User: The target is an HPr domain-containing protein from Aeribacillus, possibly just one domain of it. The site poses a mixed chemical problem: leucines and phenylalanines exposed on helices need a nonpolar cover, while nearby glutamates need water or polar partners. The binder is a nanobody.

Target: MKKHEISVYLTKEMEPEYVISLVHEAIKFNSYILFQTKKLQLNAKSVLSMLGFSAFLEGHVVISAEGEDSLEAVKNLQDFLSPKCSKATSLA

Starting binder: QVQLQESGGGLVQPGGSLRLSCAASGDLFNILYSGWYRQAPGHQRELVAVKTIGDPARYTESVKGRFTISRDNARKMVYLQMNSLKPEDTAVYYCNAVVTLRGAPPGALTLYWGQGTQVTVSS

Computed backbone of the complex, before any changes:
Amino acid sequence: MKKHEISVYLTKEMEPEYVISLVHEAIKFNSYILFQTKKLQLNAKSVLSMLGFSAFLEGHVVISAEGEDSLEAVKNLQDFLSPKCSKATSLA
Amino acid sequence: QVQLQESGGGLVQPGGSLRLSCAASGDLFNILYSGWYRQAPGHQRELVAVKTIGDPARYTESVKGRFTISRDNARKMVYLQMNSLKPEDTAVYYCNAVVTLRGAPPGALTLYWGQGTQVTVSS
Repeated sequence: MKKHEISVYLTKEMEPEYVISLVHEAIKFNSYILFQTKKLQLNAKSVLSMLGFSAFLEGHVVISAEGEDSLEAVKNLQDFLSPKCSKATSLA
Repeated sequence: QVQLQESGGGLVQPGGSLRLSCAASGDLFNILYSGWYRQAPGHQRELVAVKTIGDPARYTESVKGRFTISRDNARKMVYLQMNSLKPEDTAVYYCNAVVTLRGAPPGALTLYWGQGTQVTVSS
């Protein structure tokens, strides 16, 4: 089973419509996809989880995908989130 | 289909309280998520409080301990009790909800917004 992770640094709050669009982007992939922080682990395909907790996703967030399309999934989601990230901080 | 209507806004002095109501009407089957957001002039709309089925309510830090979200599922009502109000709380407050629609495919979830109610806190 392929697994890929990527880190993003979120600097801007996501409006609910943006969060729903993010979930719809994640649903395009077959992989199991998580957004993770020190305190939270969220299923990226769950509208309710993402709406309920996404306002509390700031700073360093790990996006993990497990499945055959896992690389494409993390790259697509990283690109989708780029307007909410600092360019200087996609990082380490 | 579904309409959300806020009420209960107004002018209040610092330290005062208001209770906002959000009435959901129309062909909704169930409310799975409800939230309160606010927008002050010149600012982006921000989260105030959320409640999702099965989870505790969550609040933005600036309102923790002062605001309480609640629901009356039988009446399809969502509330925001606002205590110890500050001038910084001045904004238009919007409710939203994720609902299932009567007659929609299983798993179809739609987000609806209310029209907003003005809250003004000034001495």

Model: Every structure and binding effect here is a computed prediction, not a measurement. Numbering runs sequentially along each chain, without an antibody scheme.

At the start, the binder's CDR1 and CDR2 loops cover target L48, L51, G52, F53 and F56, while CDR3 reaches target P16, E17, I20, V47 and L48. The framework also takes part, its R45 forming salt bridges with target E15 and E17. Each step mutates the best binder so far, the incumbent, and is compared with it.

User: Take Y to K at position 33, where the tyrosine lies against target L51 and G52. Is that variant a weaker or stronger partner?

Model: Far weaker, by prediction, with no reliable placement on the target. Lysine probably suits this nonpolar patch poorly, replacing a broad ring with a charge that is costly to bury.

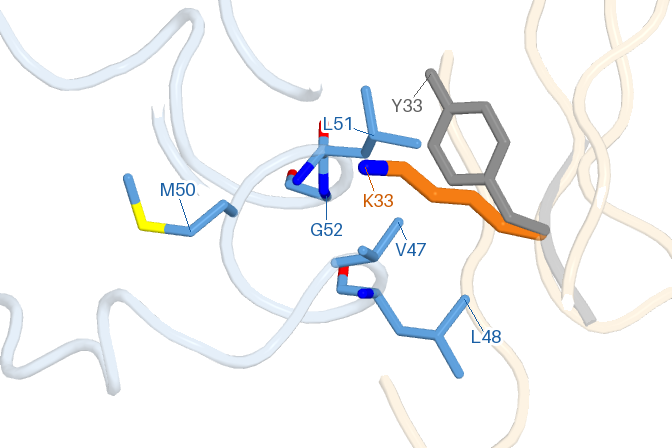
Y33K overlaid on the incumbent's pose near target L48, L51 and G52, with the old side chain gray, the new one orange and target residues blue. Only one of the repeated predictions is pictured each time, with dashes for its possible hydrogen bonds; the text goes by what most predictions agree on, which may be fewer bonds.

User: Is R to F at position 58, with L to P at 111, a gain-of-affinity change? R58 rests on target F53 and F56, and L111 on target P16, E17 and I20.

Model: No, predicted affinity falls sharply, and the binding geometry becomes uncertain. Proline may distort CDR3, or the arginine may be missed; this step cannot separate the two.

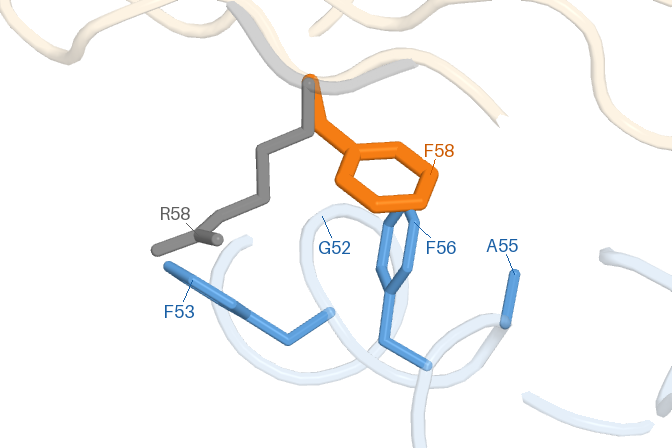
R58F overlaid on the incumbent's pose beside target G52, F53, A55 and F56.

User: Binder T52 and V98 both touch target L48. Is T to V at position 52, with V to Y at 98, likely to strengthen binding?

Model: No, it is expected to weaken it greatly, and no credible complex emerges. Valine is about the size of threonine, so crowding by the much larger tyrosine is a reasonable guess.

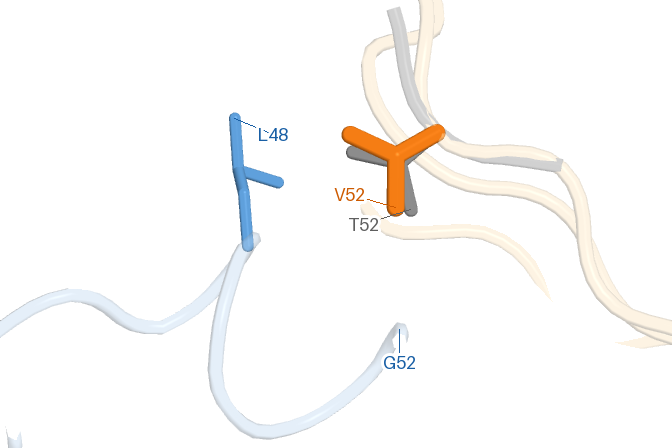
T52V superimposed on the incumbent's pose near target L48 and G52.

User: I'm thinking about L to F at position 32, R to G at 58 and Y to A at 59. L32 meets target L48, R58 covers target F53 and F56, and Y59 grazes that same F56. Worth it?

Model: Probably not; binding is predicted to fall steeply, leaving no dependable contacts to read. Stripping two large side chains from CDR2 may uncover the target's rings, though added bulk at 32 could also hurt.

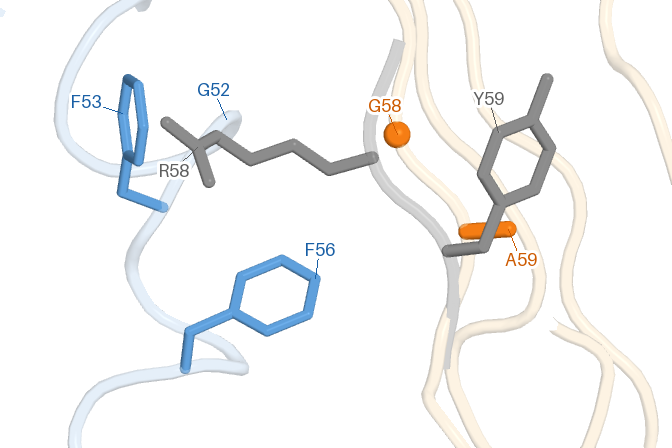
R58G and Y59A overlaid on the incumbent's pose by target G52, F53 and F56.

User: Would R to K at position 58, Y to D at 59 and L to F at 111 be a step backward? The first two sit by the target's phenylalanines, and L111 against target P16, E17 and I20.

Model: Yes, modelled binding is far worse, and the pose is unresolved. Keeping a positive charge at 58 is not enough in this combination, but any of the mutations could be responsible.

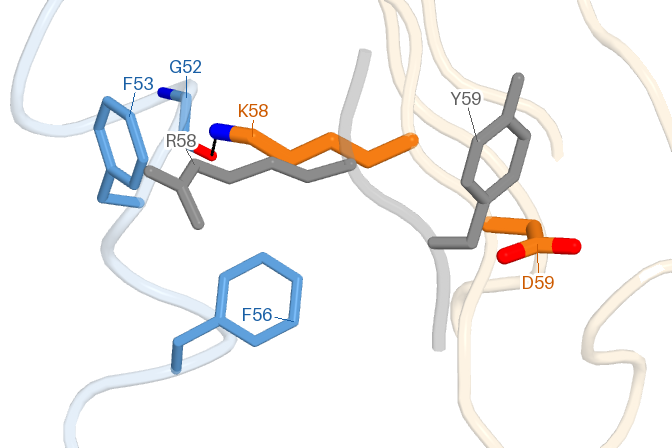
R58K and Y59D with target G52, F53 and F56.

User: Would R to Y at position 58 alone, at the contact with target F53 and F56, outcompete the incumbent?

Model: No, it is predicted to lose by a wide margin, without settling on the target. Pairing rings with rings sounds attractive, but arginine's flexible reach and flat cationic tip, which can lie on an aromatic face, may fit better.

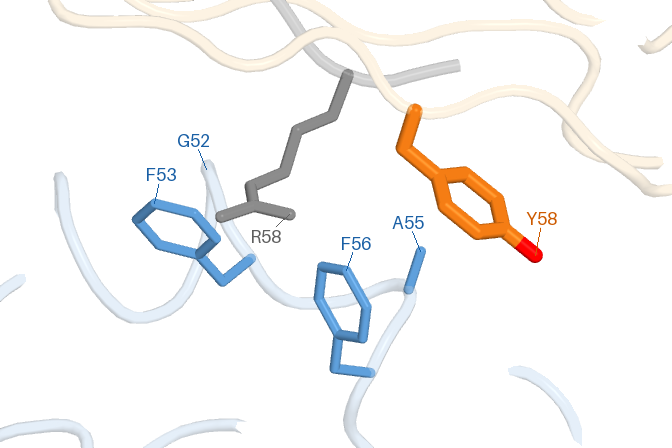
R58Y with target G52, F53, A55 and F56.

User: Consider L to I at position 32, Y to M at 33 and D to E at 55. L32 touches target L48, Y33 target L51 and G52, and D55 target F53. Weaker or stronger?

Model: Much weaker, the prediction suggests, with no trustworthy arrangement. Losing the ring at 33 is the largest chemical change, but the altered branching at 32 or extra length at 55 might matter too.

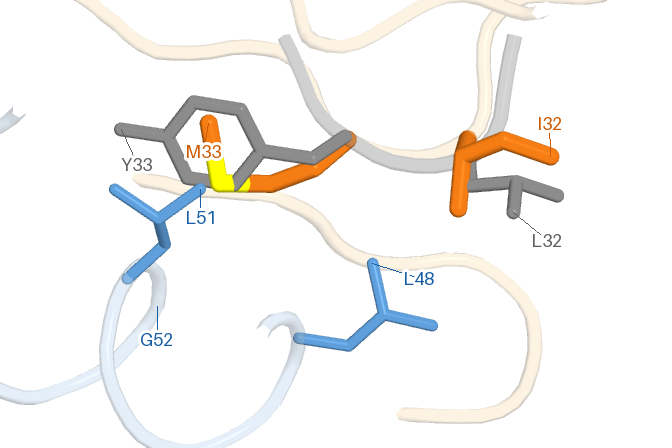
Y33M and L32I with target L48, L51 and G52.

User: At those same contacts, is L to R at position 32, Y to F at 33 and D to V at 55 a gain in affinity?

Model: No, computed affinity drops, though less drastically. The placement is again too doubtful to explain why; keeping a ring at 33 does not suffice here. The starting design remains the incumbent.

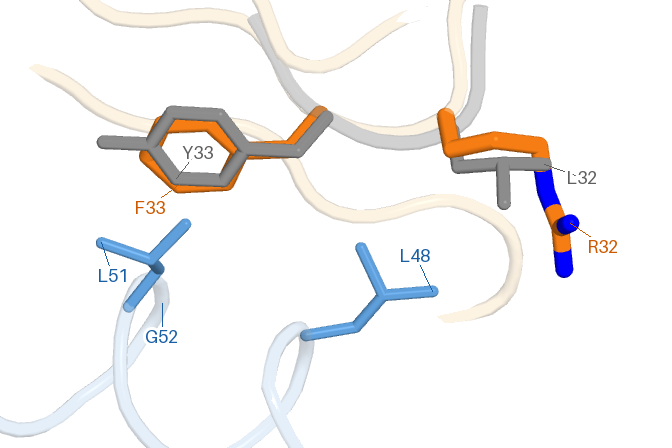
Y33F and L32R with target L48, L51 and G52.

User: Is L to K at position 32, with T to V at 52, likely to strengthen binding? Both original residues lean on target L48.

Model: Yes, stronger binding is predicted, and both mutations enter the incumbent. K32 still lies against target L48, presumably using its hydrocarbon stem while its charge stays in water. V52 only brushes target L48 and G52, and binder D55 loses its packing on target F53, so the contacts do not explain the gain. Valine's acceptance here does cast more suspicion on the earlier tyrosine at 98.

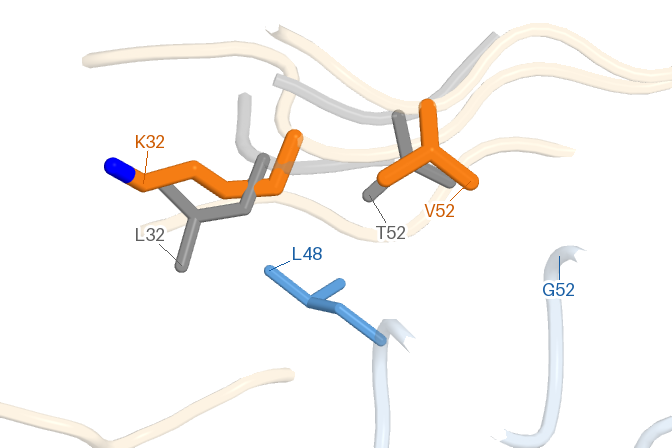
T52V and L32K with target L48 and G52.

User: How about D to Q at position 55, A to P at 57 and L to V at 111? D55 now just skims target F53, A57 has no lasting contact, and L111 meets target P16, E17 and I20. Worth it?

Model: Probably, yes. A gain in binding is predicted, and all three carry forward. Q55 hydrogen-bonds to the backbone of target L48, P57 makes no steady contact, and V111 keeps target P16 and E17 but not I20.

Elsewhere, binder V52 and I53 settle onto target L48 as binder K32 and L109 leave it. Binder Y33 gains target P16, and binder V50 loses target G52. The interface seems to reseat, perhaps through the new hydrogen bond, a stiffer CDR2 or the smaller residue at 111, but none can be credited alone.

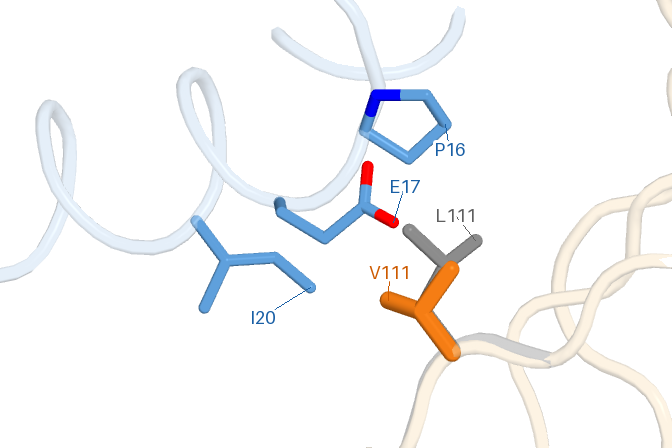
L111V near target P16, E17 and I20, with the previous binder overlaid on the new pose.

User: In this incumbent, R58 hydrogen-bonds to the backbone of target G52 and rests on target F53 and F56. Would R to K at position 58 be a step backward?

Model: Yes, predicted binding worsens. K58 retains target F56 but loses F53 and the hydrogen bond. Since the charge is unchanged, arginine's broad guanidinium group, able to stack and donate hydrogen bonds at once, is probably what matters.

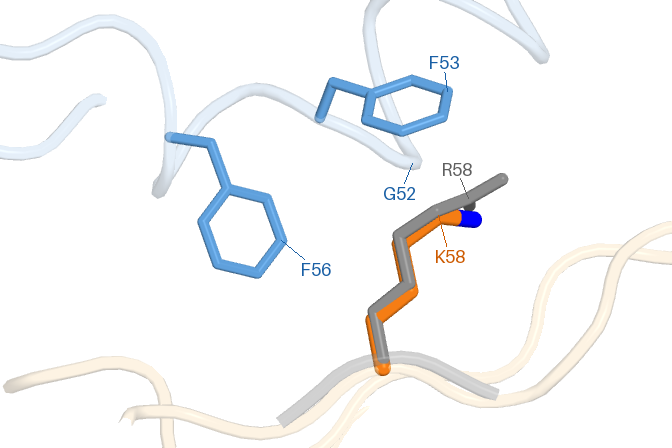
R58K with target G52, F53 and F56.

User: Would V to M at position 52, with R to F at 58, outcompete the incumbent? V52 sits on target L48, and R58 holds target G52, F53 and F56.

Model: No, it is expected to lose heavily, with no convincing bound structure. A phenylalanine side chain cannot donate arginine's hydrogen bond, and methionine may be too long for the space by target L48.

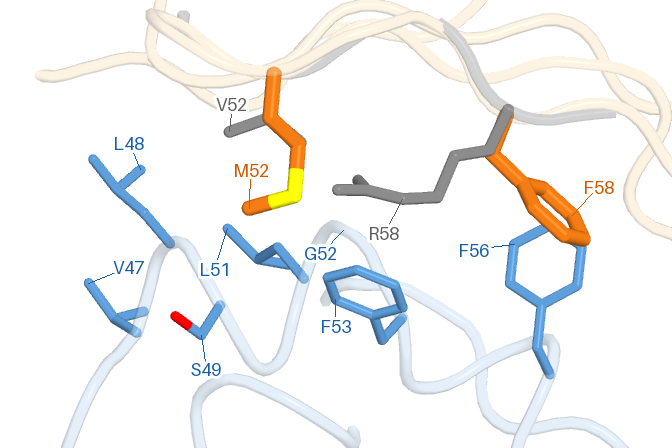
R58F and V52M overlaid on the incumbent's pose near target L48, G52, F53 and F56.

User: Take N to G at position 30, a CDR1 residue with no persistent target contact. Is the variant a weaker or stronger partner?

Model: Stronger, by prediction, and it becomes the incumbent. G30 has no persistent contact either, so the interface offers no direct explanation. Glycine might let the loop adopt a more comfortable backbone shape.

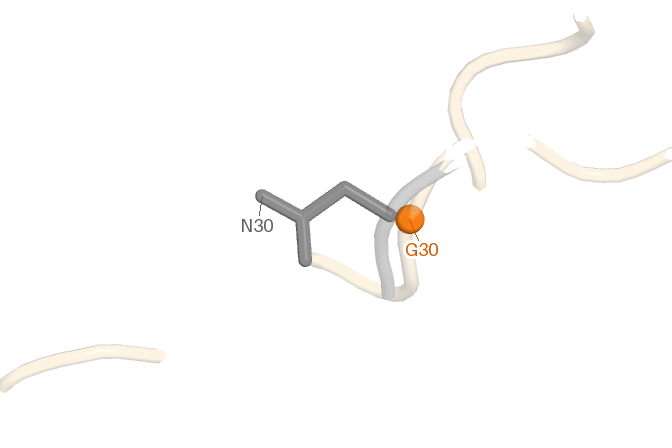
N30G, with no target residue close enough to be drawn.

User: Is R to I at position 58 a gain-of-affinity mutation? The arginine lies against target G52, F53 and F56 and bonds to that glycine's backbone.

Model: No, it greatly reduces computed affinity, and the binder finds no clear seat. Isoleucine is short, branched and lacks a side-chain donor, which suggests that hydrophobicity alone cannot serve here.

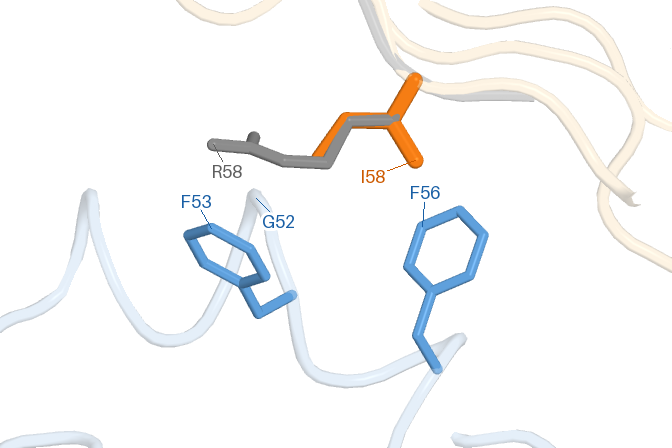
R58I superimposed on the incumbent's pose beside target G52, F53 and F56.

User: Is Y to N at position 59, where the tyrosine only grazes target F56, likely to strengthen binding?

Model: No, it is predicted to be about neutral, so the incumbent keeps Y59. N59 grazes the same ring. Binder Y37 gains target P16 and binder T60 gains target F56, while binder L47 and V50 slip off that ring and W113 loses its packing on target E17. These shifts may roughly cancel.

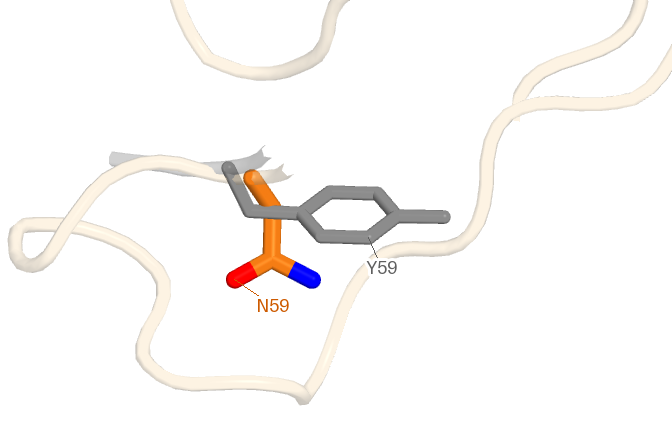
Y59N, with no target residue near enough to appear.

User: I'm thinking about V to I at position 52, Q to Y at 55 and V to L at 111. V52 touches target L48, Q55 bonds to its backbone, and V111 meets target P16 and E17. Worth it?

Model: Probably not; a large loss of binding is predicted, and the complex is poorly defined. Every mutation adds bulk, and tyrosine may forfeit glutamine's hydrogen bond, but their effects cannot be separated.

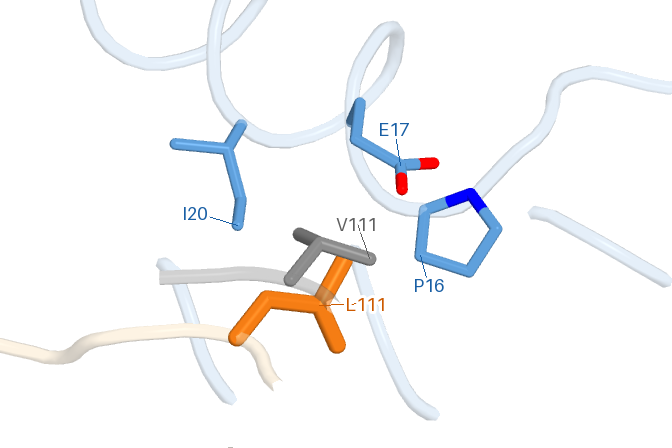
V111L with target P16, E17 and I20.

User: Would V to L at position 111 alone, at the contact with target P16 and E17, be a step backward?

Model: Yes, modelled binding is far worse, with no reliable pose, so this mutation could account for the previous step by itself. Yet earlier incumbents accommodate leucine here. The reseated interface may simply have no room for its extra carbon.

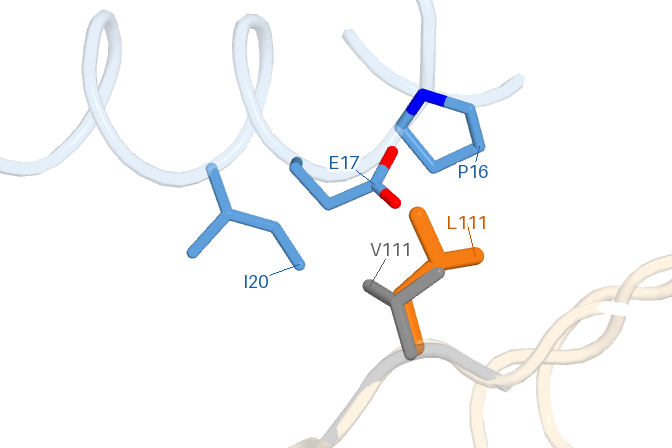
V111L overlaid on the incumbent's pose near target P16, E17 and I20.

User: Which design comes out best, and what does this target want from a binder?

Model: The best carries G30, K32, V52, Q55, P57 and V111. It is predicted to bind far better than the start, although its modelled interface is only moderately certain.

Final binder: QVQLQESGGGLVQPGGSLRLSCAASGDLFGIKYSGWYRQAPGHQRELVAVKVIGQPPRYTESVKGRFTISRDNARKMVYLQMNSLKPEDTAVYYCNAVVTLRGAPPGALTVYWGQGTQVTVSS

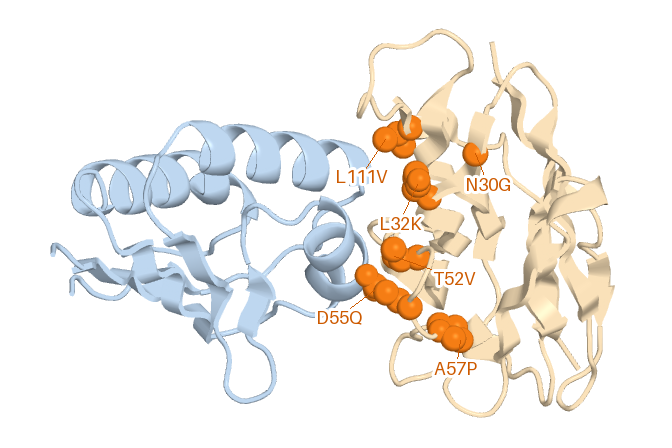
The whole final complex, with the target pale blue, the binder pale orange and side chains that differ from the start as orange spheres.

The predictions most clearly favor arginine at binder position 58, covering target F53 and F56 while bonding to the backbone of target G52. Around target L48, they favor compact nonpolar residues, V52 and I53, with Q55 reaching the backbone, though the mutations there succeed only in combinations. Against target P16 and E17, this pose prefers a small valine at 111. Off the interface, glycine is favored over asparagine at 30.

In the modelled complex, binder Y33 and V98 cover target P16 and L51, binder L47 and V50 meet target F56, and binder L109 meets target V47. The framework answers the acidic edge, with R45 pairing with target E15, W113 bonding to target E17 and the L47 backbone bonding to target E13. Binder E46 lies near that same E13, a possible repulsion that remains untested.

The predictions argue against replacing R58, even with lysine, against lysine at 33, and against restoring leucine at 111 in the final setting. More tentatively, they discourage extra bulk at 52 and 98.